Researcher: The target is the SEC7 domain of human cytohesin-2: FNMDPKKGIQFLVENELLQNTPEEIARFLYKGEGLNKTAIGDYLGEREELNLAVLHAFVDLHEFTDLNLVQALRQFLWSFRLPGEAQKIDRMMEAFAQRYCLCNPGVFQSTDTCYVLSFAVIMLNTSLHN

The starting binder is: SLSLADQFEELVKELIEELERNGVDDAPRLIRILQQMAAVLEEMVRRGMNPEIARLFIQFIDFMIRRLRR

Backbone model:
């Protein structure tokens, strides 16, 4: 899994060690037993139909109710390491913003506000000083 | 005088303040702040100051601007 997460998931499914459903794959990744956080992030960031369904199921396992945005981001980003590719990060942050707004209705008037603010918080907490 | 990293952080704080005050209601103002942020990051790339992170953040800014223009 840690070197090629897609092939690792496929191997587990083919050998009946893991059910081939987005929900069961997401639970496997969420538990994280023996899994490298970077490999989890790489898998969740893939654009294929199954990977997108797994991402949504993975995000749905998080409970953000009554957490402020900083607390929720900290919890979410602890479960995996953000991939280095911006397109994958964008996809993950959109899913996060949608889930956060569902957990905390009325905090933001739109998911767009949550989305932009989440990126701003990430950028503020990343040092650019040498 | 402020370093480029300090200038970027001040712009991020300005973006957050606008979002907290008005959400995305004033998209042109948010886009202007984001464009200023990109300009600072582009200068950091030119000087070789954290260029990989700066390039990533420029891509984040592009995503945010595209969403605000929808």
């Amino acid at each position: 899994f840690n070197m090629d997460p897609k092939k690792g998931i496929q191997f587990l499914v083919e050998n009946e060690l893991l059910q081939n459903t987005p929900e069961e794959i997401a639970r496997f990744l969420y538990k994280g037993e023996g899994l490298n956080k970077t490999a989890i992030g790489d898998y969740l960031g893939e654009r294929e139909e199954l990977n997108l369904a797994v991402l949504h199921a993975f995000v749905d396992l998080h409970e953000f109710t009554d957490l402020n945005l900083v607390q929720a981001l900290r919890q979410f980003l602890w479960s995996f390491r953000l991939p280095g590719e911006a397109q994958k990060i964008d996809r993950m942050m959109e899913a996060f913003a949608q889930r956060y707004c569902l957990c905390n209705p009325g905090v933001f008037q739109s998911t767009d506000t949550c989305y932009v603010l989440s990126f701003a918080v990430i950028m503020l907490n990343t040092s650019l000083h040498n | 005088s402020l370093s480029l990293a300090d200038q970027f952080e001040e712009l991020v704080k300005e973006l957050i303040e606008e979002l907290e005050r008005n959400g995305v209601d004033d998209a042109p103002r948010l886009i202007r702040i984001l464009q200023q942020m990109a300009a600072v990051l582009e200068e950091m790339v030119r000087r070789g100051m954290n260029p990989e992170i700066a390039r990533l953040f420029i891509q984040f800014i592009d995503f945010m601007i595209r969403r605000l223009r929808r």

Modeller: All structures and binding outcomes here are computer predictions, not measurements.

Researcher: The first trial is V12W/L19Y/M64Y. Binder V12 touches target A120 and L124, L19 meets target V116 and L117, and M64 lies against target V116, F119 and M123. What happens?

Modeller: Predicted binding is far weaker, so the starting design remains the reference, the best so far. The variant cannot be placed reliably on the target. Three bulkier aromatics may overcrowd this hydrophobic face, though none can be blamed individually.

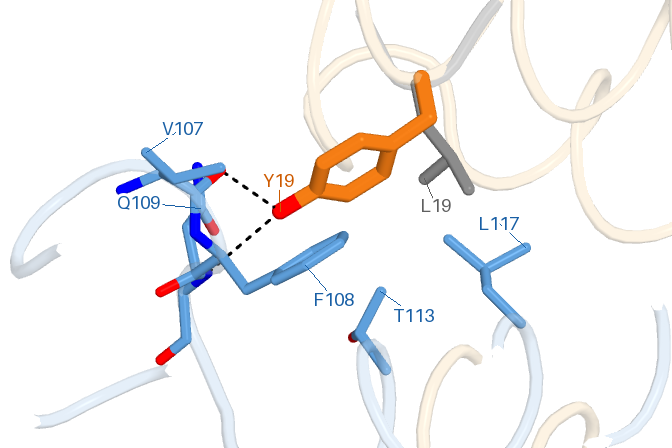
L19Y near target Q109, T113 and L117, with the old binder overlaid on the new pose, the old side chain gray, the new orange and target residues blue. These views use one predicted model apiece and draw its polar contacts as dashes; only those that persist from model to model count as bonds in the text.

Researcher: What about A5P, early in binder helix 1, where alanine touches target L128 and H129?

Modeller: It ranks about the same and is not kept. Proline retains both contacts, and is probably tolerated because a helix's first turn accommodates its ring.

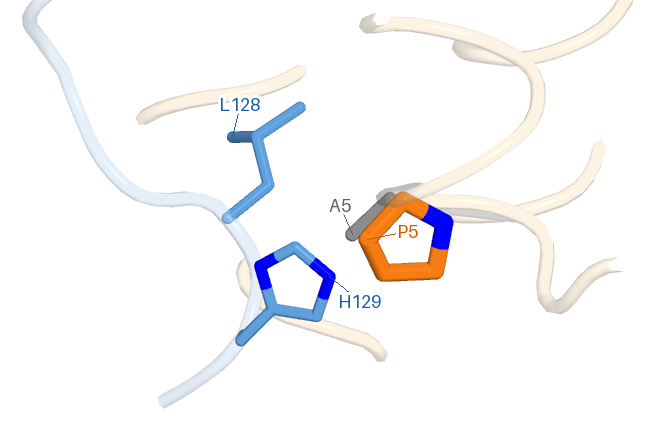
A5P beside target L128 and H129.

Researcher: Next is A5L/I53M/R67Y. Alanine meets that same target pair. In helix 3, I53 touches target L128, while R67 rests against target Y115 and forms salt bridges with E94 and D112.

Modeller: This is predicted to bind worse. Leucine keeps alanine's partners and methionine adds target T126. Tyrosine stays against target D112 and Y115 but cannot form salt bridges, so the lost positive charge is a plausible cause.

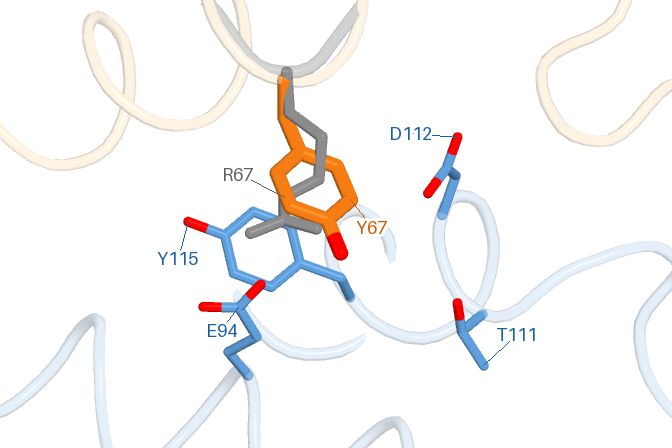
R67Y with target E94, D112 and Y115.

Researcher: And F57L/F63H/R67Y, all in helix 3? Besides the bridging arginine, it replaces F57, which contacts target M123, T126 and L128, and F63, which contacts target A86, Q87 and D90.

Modeller: It ranks worse, and the reference stands. Leucine loses target T126 and histidine loses target D90. Tyrosine hydrogen-bonds to target D112, and binder R70 picks up a salt bridge to target E94. Both trials containing R67Y suffer, which suggests that arginine suits this acidic patch, although neither isolates it.

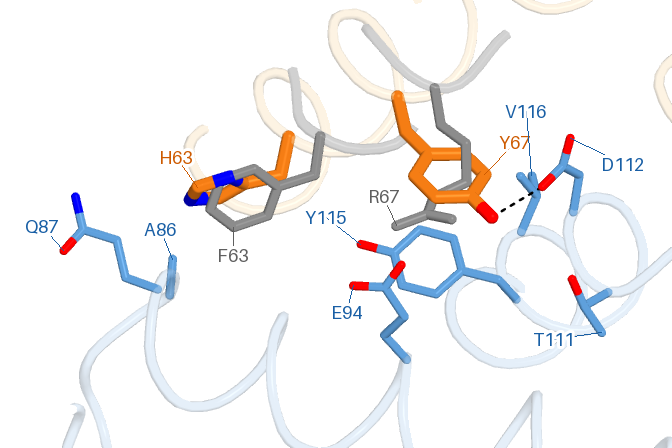
R67Y and F63H with target A86, Q87, E94, D112 and Y115.

Researcher: What does F60W do? This helix 3 phenylalanine sits against target I89, F119 and M123.

Modeller: Predicted binding is stronger, and this becomes the reference. Tryptophan keeps those partners, reaches target M93 and I122, and hydrogen-bonds to target Y115. Binder L15 also gains target V116 and F119. The indole seems to fit this hydrophobic pocket better than the phenyl ring, though that need not mean its size or hydrogen bond is essential.

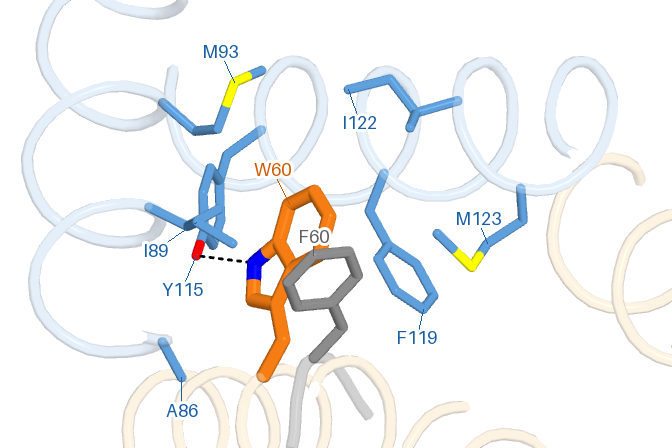
F60W among target I89, M93, Y115, F119, I122 and M123.

Researcher: Then comes A5P/F57H/F63I. In this reference, A5 touches target L128 and H129, F57 meets target M123 and T126, and F63 covers target A86, Q87 and D90.

Modeller: The combination is expected to enhance affinity, and all three mutations carry forward. Proline and isoleucine keep their predecessors' partners, histidine retains only target M123, and binder W60 loses target I122. These contacts don't explain the gain. A5P alone was neutral earlier, which hints at the helix 3 changes or a joint effect.

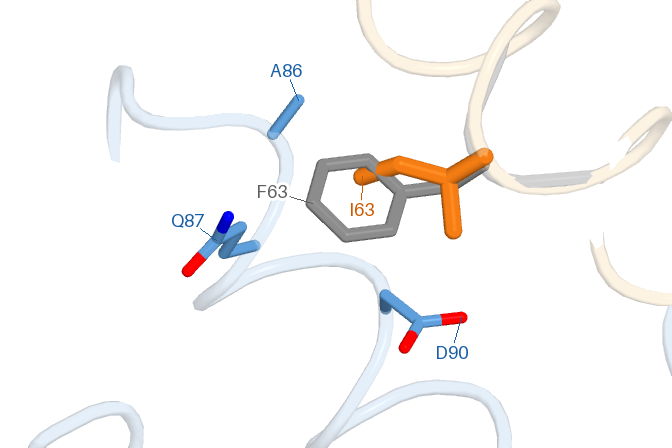
F63I beside target A86, Q87 and D90.

Researcher: How about R21Y/N22L/G23L, where helix 1 runs into a loop? All three original residues just graze target Q109, and the glycine also brushes target T113.

Modeller: It ranks far worse. Binder L22 contacts target F108 and Q109, with a backbone hydrogen bond to the latter, while the other two offer little. Binder V12 and L15 lose hydrophobic contacts. Replacing two polar residues and a flexible glycine with bulky hydrophobic ones may distort the turn.

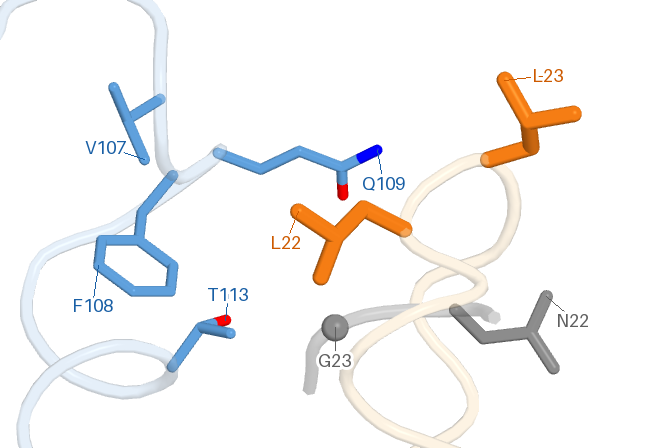
N22L and G23L near target F108, Q109 and T113.

Researcher: In that loop, binder V24 touches target D112 and T113, and its backbone hydrogen-bonds to T113. What of V24T?

Modeller: Predicted binding is essentially unchanged, so the reference stays. Threonine preserves all those interactions, presumably because its branched shape resembles valine's.

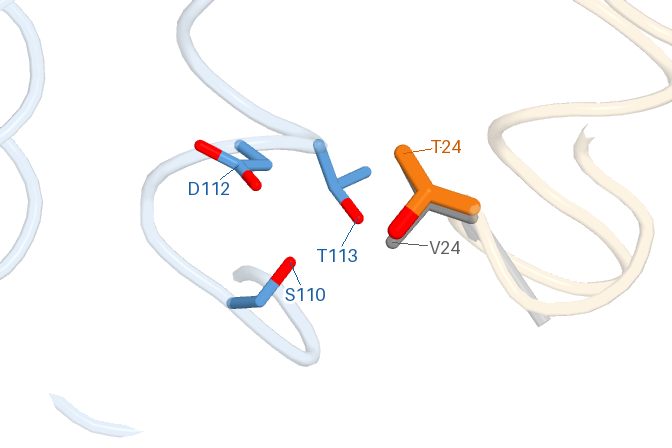
V24T with target S110, D112 and T113.

Researcher: Next is G23L/D25R/W60I. Both loop residues skim target Q109, the glycine also T113. W60 contacts target I89, M93, F119 and M123 and hydrogen-bonds to Y115.

Modeller: It is predicted to bind slightly worse. The leucine backbone hydrogen-bonds to target Q109, and arginine to target T113. Isoleucine touches target A86, I89 and F119, giving up M93, M123 and Y115. Either the lost glycine or the reduced pocket contact could outweigh the new bonds.

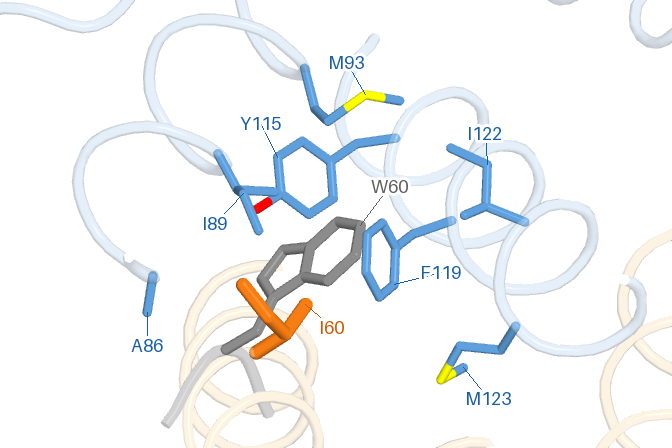
W60I among target A86, I89, M93, Y115, F119 and M123.

Researcher: And D25H/N50S/W60L? It changes the same aspartate and pocket tryptophan, plus loop residue N50, which hydrogen-bonds to the backbone of target L128.

Modeller: It ranks level with the reference and is not adopted. Serine preserves that bond, and histidine makes one to target Q109. Leucine meets target A86, I89, F119 and M123, so an aliphatic side chain may serve in the pocket, unless the other mutations mask a cost.

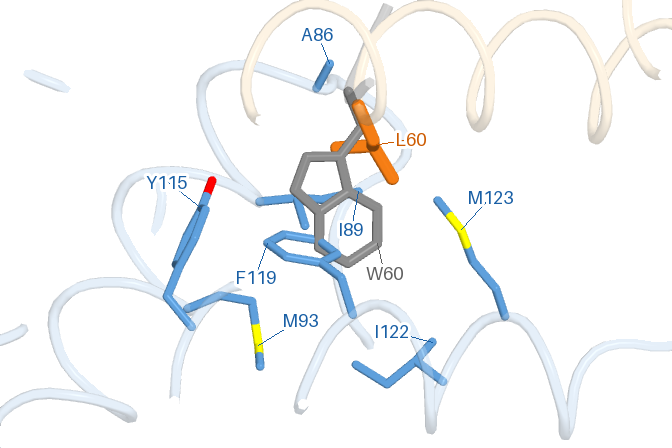
W60L among target A86, I89, M93, Y115, F119 and M123.

Researcher: What about V12T/H57F/W60I? Binder V12 currently touches target A120, M123 and L124, H57 touches target M123, and W60 occupies the pocket.

Modeller: This is expected to reduce affinity slightly. Phenylalanine regains target T126, but threonine loses target M123, and isoleucine reaches only target I89 and F119. A polar hydroxyl at position 12 may be a poor match for its hydrophobic surroundings.

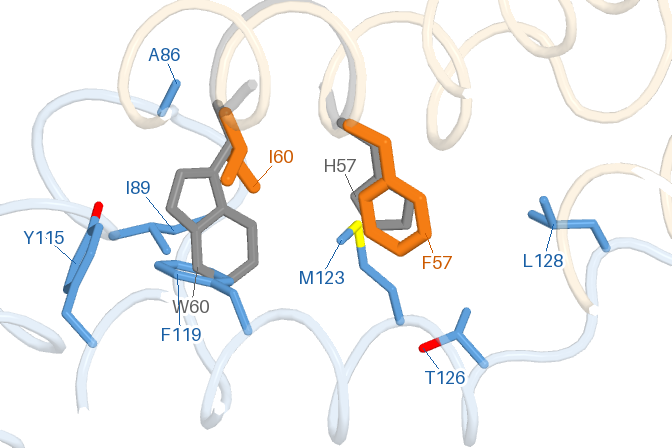
W60I and H57F with target I89, F119, M123 and T126.

Researcher: What does W60I do alone, replacing the ring that spans the pocket and bonds to target Y115?

Modeller: It is predicted to be tolerated, ranking about the same, and tryptophan stays. Isoleucine contacts target A86, I89, F119 and M123. In this background the Y115 bond appears dispensable, and hydrophobic fit may matter more than size. The slight losses in the earlier W60I combinations therefore probably involve the accompanying mutations.

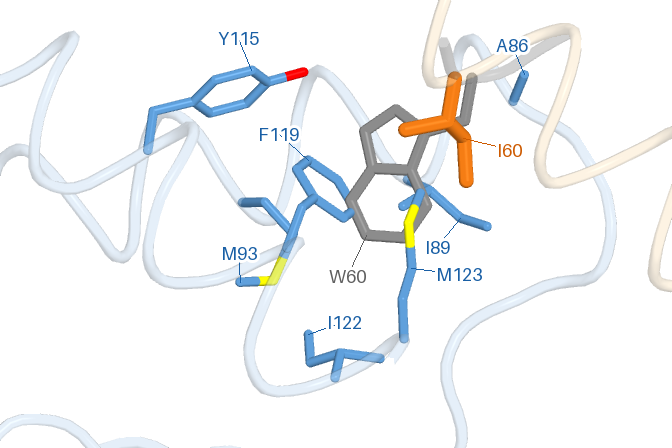
W60I with target A86, I89, M93, Y115, F119 and M123.

Researcher: Now P5H/L41Y/M44Y. Proline touches target L128 and H129. In binder helix 2, M44 leans on target L128, which L41 hardly reaches.

Modeller: Predicted binding hardly moves, and the reference holds. Binder H5 and Y44 make no lasting contact, and Y41 only brushes target M123. Meanwhile, binder H57 gains a hydrogen bond to target H129, and R67 a salt bridge to target D112, perhaps offsetting the losses.

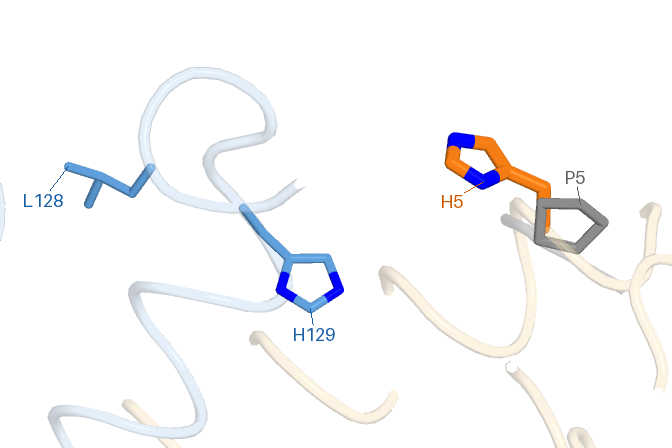
P5H near target L128 and H129.

Researcher: How does I53E fare? In the reference, this helix 3 isoleucine has only marginal contact with target L128.

Modeller: It is predicted to be slightly damaging. Glutamate does contact target T126 and L128, but binder V12 and L15 lose hydrophobic contacts. Placing an unpaired charge beside leucine may cost more than the added contact returns.

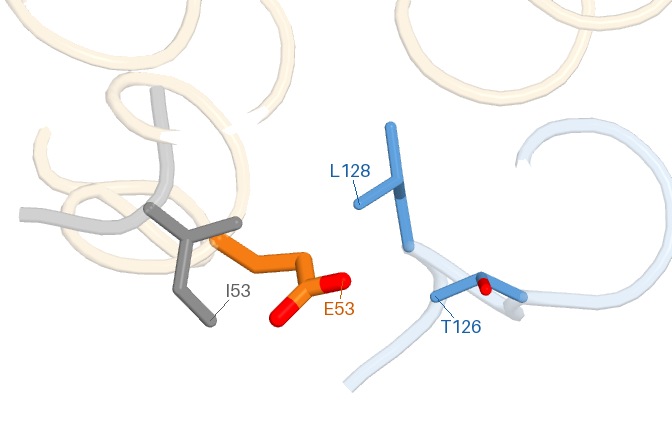
I53E beside target T126 and L128.

Researcher: And F8K, in helix 1, where the ring lies against target M123 and L128?

Modeller: The ranking is about the same, so it is not kept. Lysine only grazes target M123, and binder P5 and D6 lose their hold on target H129. New contacts elsewhere, including binder Q59 bonding to the backbone of target G84, may compensate.

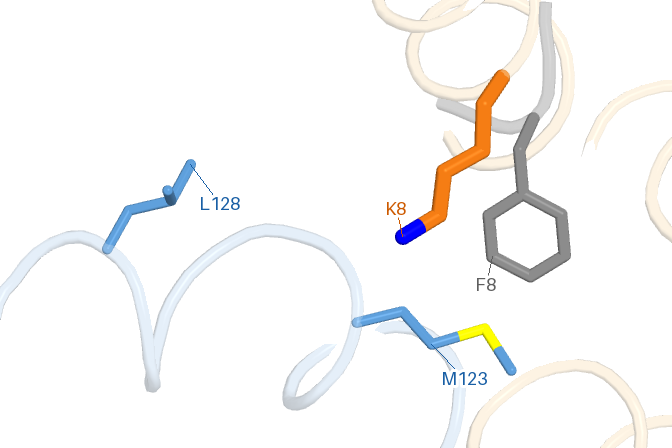
F8K near target M123 and L128.

Researcher: What about V24T/E52R/M64V? Binder V24 touches target D112 and T113. In helix 3, E52 has no stable target partner, and M64 now meets target Y115 and F119.

Modeller: Predicted binding is slightly stronger, making this the reference. Threonine keeps both neighbours but loses the backbone bond to target T113, arginine finds no lasting partner, and binder V64 contacts target V116 and F119. Binder L34 also reaches target F119. Since V24T alone was neutral, repacking around the smaller valine or the charge reversal may be responsible, but neither is isolated.

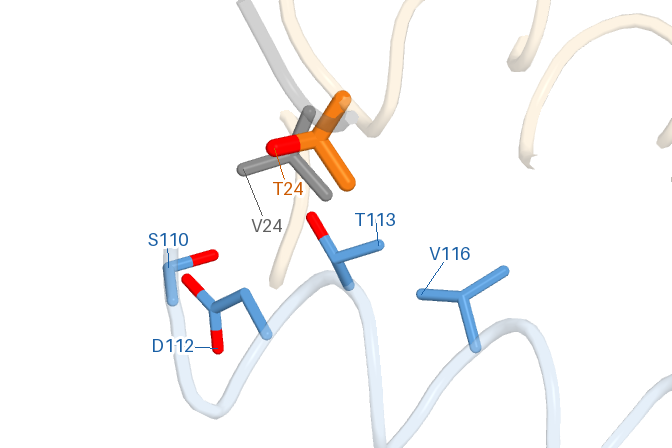
V24T with target S110, D112, T113 and V116.

Researcher: Which design is best overall?

Modeller: That last variant, which carries A5P/V24T/E52R/F57H/F60W/F63I/M64V and ranks far better than the start: SLSLPDQFEELVKELIEELERNGTDDAPRLIRILQQMAAVLEEMVRRGMNPRIARLHIQWIDIVIRRLRR

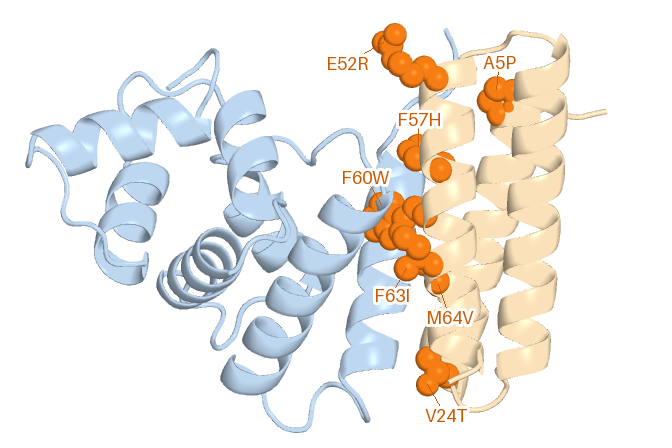
The final complex, with the target pale blue, the binder pale orange and side chains that differ from the start as orange spheres.

Researcher: What does this target want from a binder?

Modeller: The predictions favor a hydrophobic centre with charge pairing at its edge. Binder position 60 occupies the pocket around target I89, F119 and M123, where tryptophan outranks phenylalanine and isoleucine later does about as well as tryptophan. Moderately sized aliphatic residues at binder 12, 16, 19 and 64 cover the target helix from V116 to L124. Histidine at 57 and isoleucine at 63 flank the pocket, favored as a set with proline at 5. Binder R67 pairs with target D90, E94 and D112, supported by binder R70. Binder positions 5, 8 and 44, near target L128, look more forgiving.

The predictions mildly disfavor glutamate at binder 53. Judging from combined mutations only, they also argue against crowding 12, 19 and 64 with aromatics, removing the positive charge at 67, and loading the turn at 21 to 23 with bulky hydrophobic residues.